# Fitting a minibinder to an Oceanobacillus DUF2653 protein

The target, a DUF2653 domain-containing protein from Oceanobacillus: MQKLIIPEEDIVLAICMYIAEEQNMSADDVQVELFYDDYTGFSAEVVTSSGKQEWMTKQIIAALRKWIKENLHADPYAGLKLDLDRRNGIYARLRYNS

The starting binder, 67 residues long: MSSNESFFERASRRAGERLEEFREIDPEQYEEYRKIFEAAGEEGGSNKAAELLFALFLFIALRLAEA

The site is largely helical. Target L13, A14, M17 and W67 form a hydrophobic patch that extends toward L72 and Y96, bordered by acidic E9, D10, E21 and D28. The binder covers it with helices 1 and 3.

All structures and effects here are computed by modelling the interface, not measured. Each step modifies the incumbent, the best design so far, and is judged against it.

## Helix 3 and the N-terminal loop

Problem: What does S6A+A50L+E66H do?

Solution: It underperforms in silico. Binder S6, in the loop, and A50 and E66, on helix 3, only graze the target, at D28, M17 and the Y96 region respectively. The variant cannot be placed reliably, and those light contacts do not explain why.

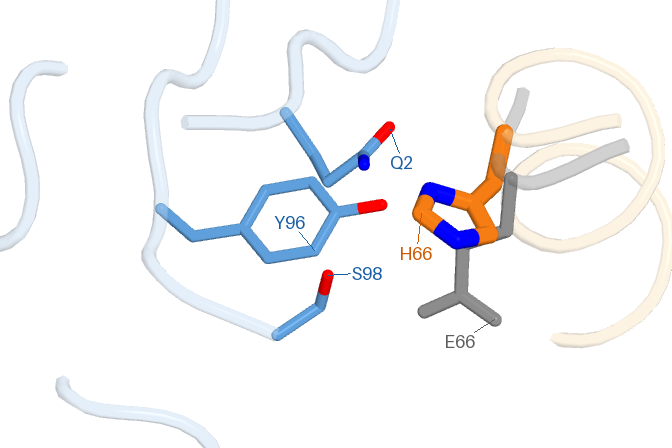
E66H overlaid on the incumbent's pose near target Q2, Y96 and S98, with the old side chain gray, the new orange and the target blue. The close-ups each come from a single predicted structure, whose polar contacts are dashed; the discussion ignores those that don't recur across predictions.

Problem: How does A50Y+E51D+L62A compare?

Solution: It gives a predicted loss, with no dependable pose. Binder E51 lies against target M17 and W67, and L62 against Y96. Shortening both may sacrifice packing, while tyrosine may crowd M17.

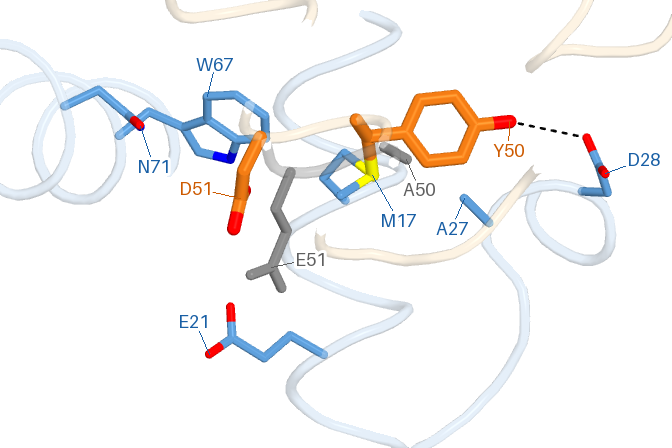
E51D and A50Y near target M17, E21 and W67.

## Helix 1 and the patch around target L13

Problem: What follows from F7V+A11I+A61S?

Solution: It outperforms the start in silico and becomes the incumbent. Binder V7 gives up phenylalanine's contacts with target C16 and M17 but keeps L13, A27 and the backbone hydrogen bond to D28. I11 reaches target L13 and M17, where alanine made no steady contact, plausibly taking over that hydrophobic cover. On helix 3, S61 settles against target L4, while F54 loses L13.

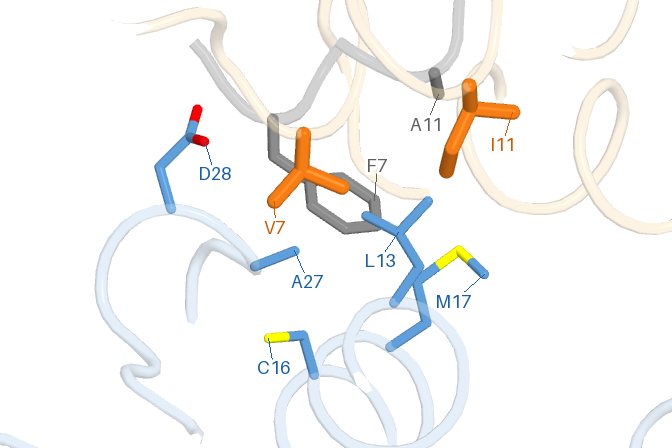
F7V and A11I beside target L13, M17 and D28.

Problem: Where does V7W+R14N+A55F lead?

Solution: To a large predicted loss, with the binder's position unresolved. Asparagine cannot replace binder R14's salt bridges to target E9 and D10. The new rings may also be too bulky where V7 meets target A27 and A55 meets N71.

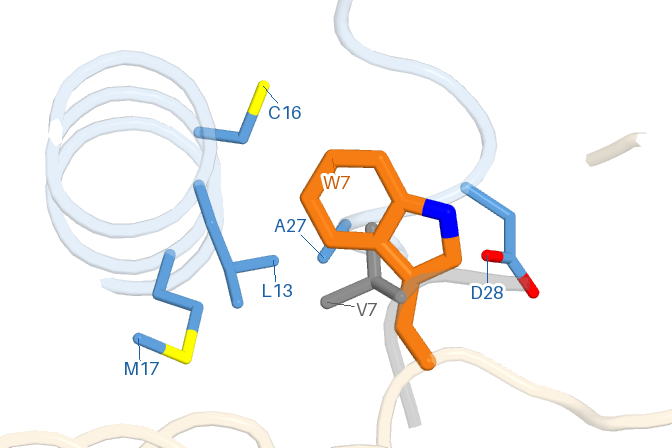
V7W among target L13, A27 and D28.

## Helix 3 across target W67 and L72

Problem: What is the effect of L58M+L62H+E66D?

Solution: It is computed to be unfavorable. In the incumbent, L58 rests on target W67, L62 on L72 and Y96, and E66 on Q2, Y96 and S98. No trustworthy pose emerges, but polar histidine may suit that surface less than leucine does.

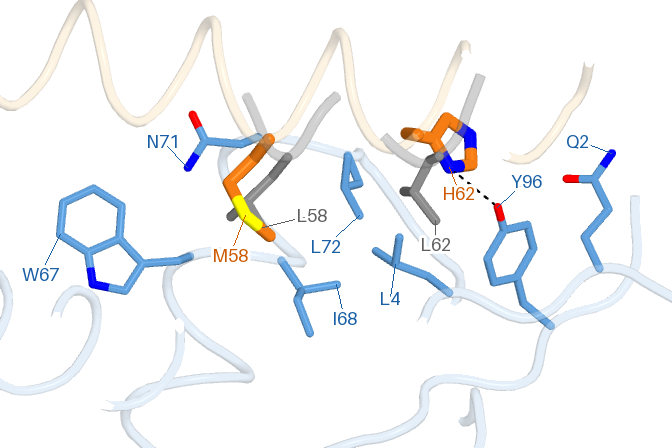
L62H and L58M near target W67, L72 and Y96.

Problem: How does E51W+F59M+A65D fare?

Solution: It underperforms heavily in silico, and its placement is uncertain. Tryptophan adds considerable bulk where binder E51 meets target W67, methionine replaces a ring lying on target L72, and aspartate brings charge to a glancing contact. Any could contribute.

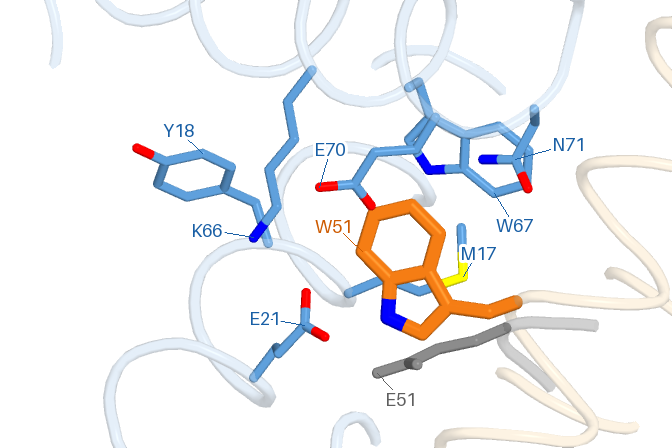
E51W beside target M17, E21 and W67.

Problem: And E51N+L58I+F59L?

Solution: This set is predicted to impair binding sharply. Asparagine removes a negative charge near target E21, which should ease repulsion. Reshaping the binder's contacts with target W67 and L72 may outweigh that, though there is no reliable structure to check.

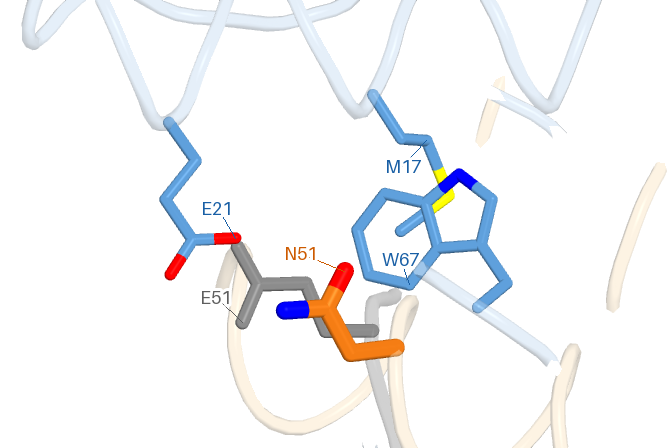
E51N near target M17, E21 and W67.

Problem: What happens with E51D+F54N?

Solution: The predicted loss is large, with no settled pose. Binder F54 covers target A14, M17 and W67, and a small polar asparagine probably covers them poorly. Aspartate, meanwhile, retains the negative charge.

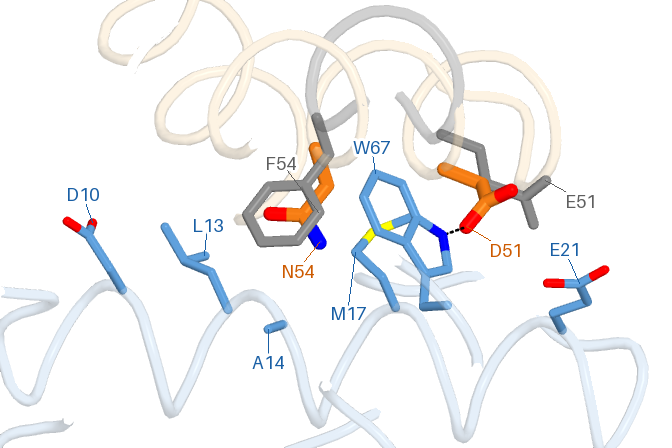
F54N and E51D by target A14, M17, E21 and W67.

## The edges of the hydrophobic patch

Problem: What does N47H+F59W+A65R change?

Solution: It is computed to be strongly unfavorable. Binder N47 hydrogen-bonds to the backbone of target M25 and A27, F59 touches L72, and A65 skims Q2, K3 and Y96. All three grow, so crowding is possible, but the variant's arrangement is unclear.

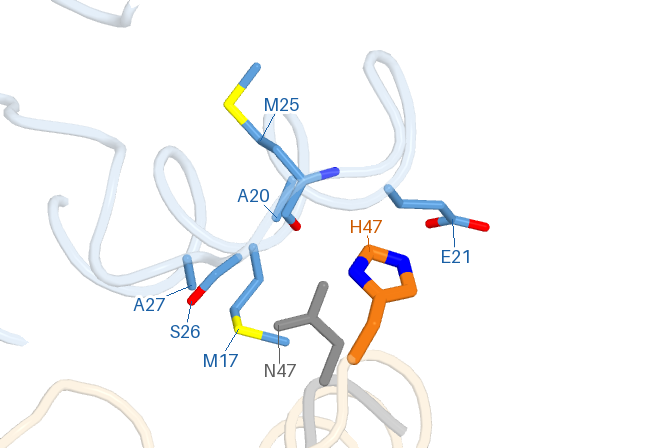
N47H near target E21, M25 and A27.

Problem: How about R14Y+E51Y+E66W?

Solution: It underperforms by a wide margin in silico and finds no convincing pose. Aromatics replace three charged binder residues. Losing R14's pairing with target E9 and D10 is one likely cost.

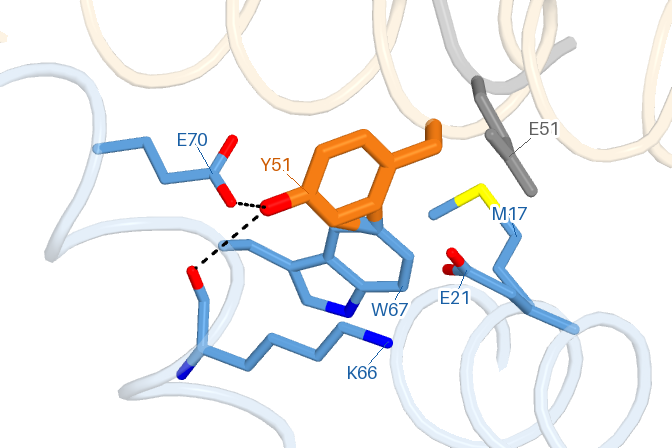
E51Y alongside target M17, E21 and W67.

Problem: What comes of R14F+A65N+E66Y?

Solution: A steep predicted loss, without a credible placement. Phenylalanine offers no charge to target E9 and D10, echoing the earlier substitutions of binder R14, although the two changes near target Y96 may also matter.

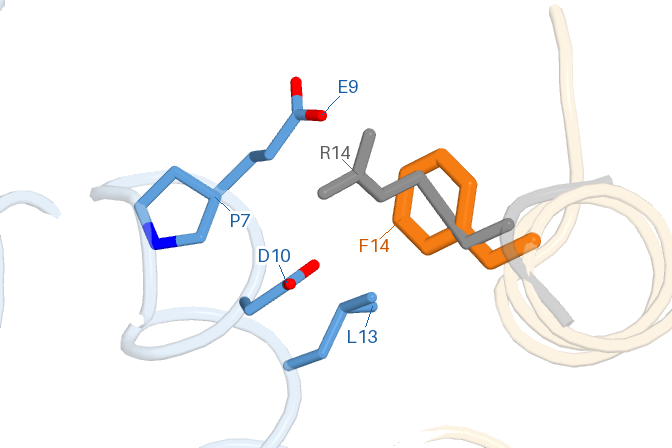
R14F facing target E9, D10 and L13.

Problem: Does E51D+F59H shift the prediction?

Solution: It is predicted to impair binding. Binder D51, like glutamate, touches target W67 and sits near the like-charged E21. H59 only brushes target N71 and L72, whereas phenylalanine packed against L72, so looser packing is a plausible cause.

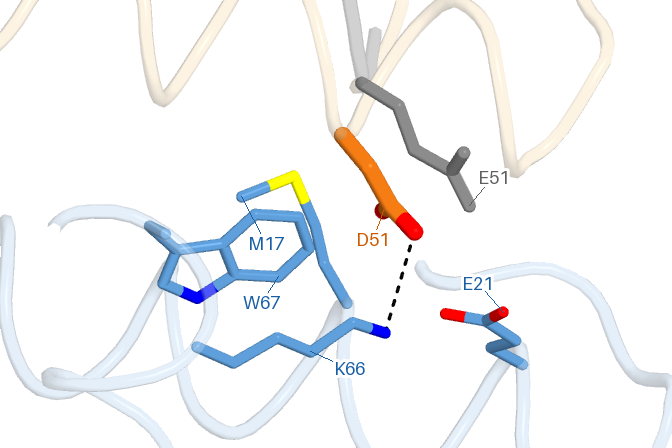
E51D near target M17, E21 and W67.

Problem: What does N47L+F57I+F59Q bring?

Solution: A large predicted gain, making it the incumbent. Binder L47 trades asparagine's hydrogen bonds for packing against target A20 and E21. Q59 stays against target L72 and adds a hydrogen bond to the backbone of N71, suggesting that a flexible amide suits this edge. I57 largely withdraws from target D10, which F54 now touches, and R14 loses its salt bridge to E9. No single substitution can take the credit.

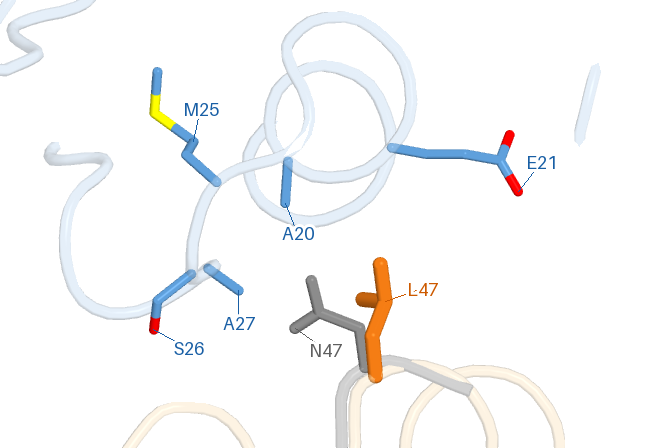
N47L beside target A20, E21, M25 and A27.

## Both helices, from the acidic rim to the center

Problem: How does R10N+R14P+L58V perform?

Solution: It is computed to be highly unfavorable, leaving the pose in doubt. The substitutions affect binder R10's contact with target L13, R14's salt bridge to D10, and L58's packing against W67 and L72. Proline may also distort helix 1.

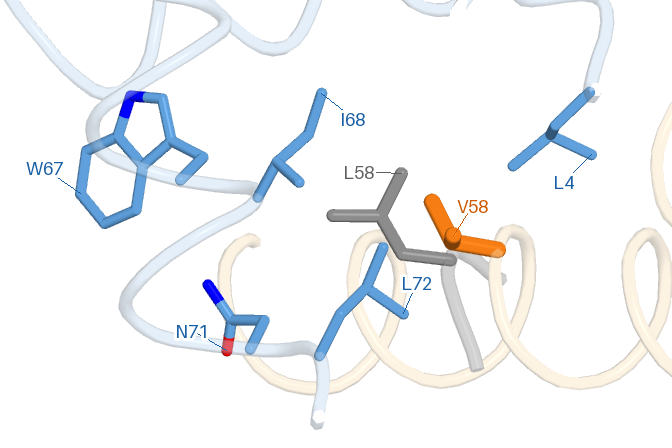
L58V near target W67, I68 and L72.

Problem: What results from F8R+L62F?

Solution: The pair is predicted to improve binding and is carried forward. Binder F8 had no lasting target contact, whereas R8 forms a salt bridge with target D28 and hydrogen bonds with S26 and D28. The larger F62 keeps target L72 and Y96 and adds A74. Charge pairing and broader packing could both help. Elsewhere, binder A50 and E51 gain target M17 and A65 gains L4, while F54 loses D10 and L58 loses L72.

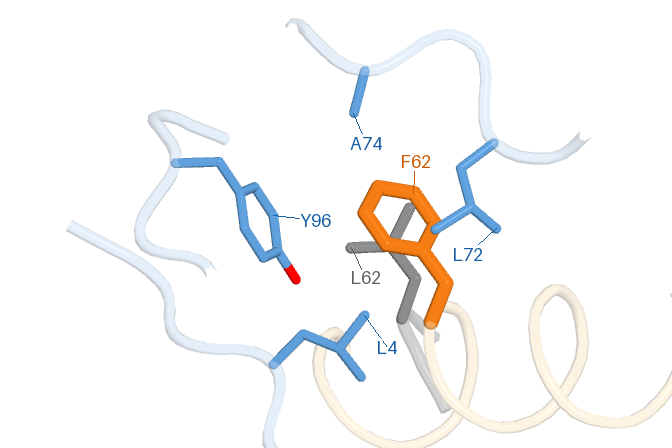
L62F among target L4, L72, A74 and Y96.

Problem: What does E51K+L52A+F54M do?

Solution: It outperforms the incumbent in silico and replaces it. Binder K51 turns a like-charge encounter with target E21 into a salt bridge while still lying against M17. Flexible, hydrophobic M54 keeps phenylalanine's partners, target L13, A14, M17 and W67, and adds a backbone hydrogen bond to W67. Position 52 makes no steady contact either way. Binder R10 also gains a salt bridge to target E9, L47 reaches M17, and I57 reaches W67. The charge reversal is an appealing explanation, but it is not tested alone.

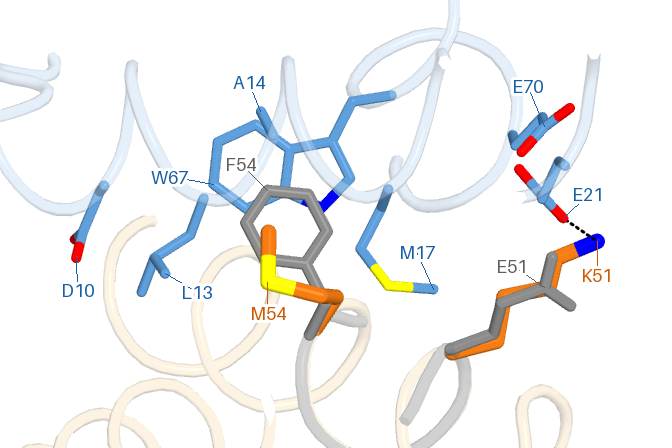
F54M and E51K against target L13, M17, E21 and W67.

## The whole interface

The best design overall: MSSNESVRERISRRAGERLEEFREIDPEQYEEYRKIFEAAGEEGGSLKAAKALMALILQISFRLAEA

It combines F7V+A11I+A61S, N47L+F57I+F59Q, F8R+L62F and E51K+L52A+F54M. It far outperforms the start in silico, and its interface is confidently predicted.

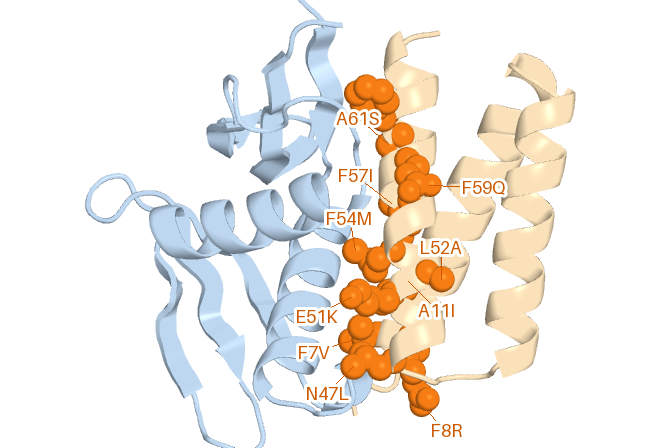
The final complex, with the target pale blue, the binder pale orange and side chains that differ from the start as orange spheres.

The predictions favor a hydrophobic center with a positive rim. Binder V7, I11, L47 and M54 cover the region around target L13 and M17, while I57, L58 and F62 extend the nonpolar surface across W67, L72 and Y96. Basic side chains meet the target's acids: R10 and R13 pair with E9, R14 with D10, R8 with D28, and K51 with E21. Binder Q59 supplies an amide for the backbone of target N71.

The predictions disfavor designs that replace binder R14 or L58, enlarge A50, A55 or A65, or put tryptophan at 7, aromatics at 51, asparagine at 54, or alanine or histidine at 62. Because the substitutions always come in groups, each of these preferences remains an inference.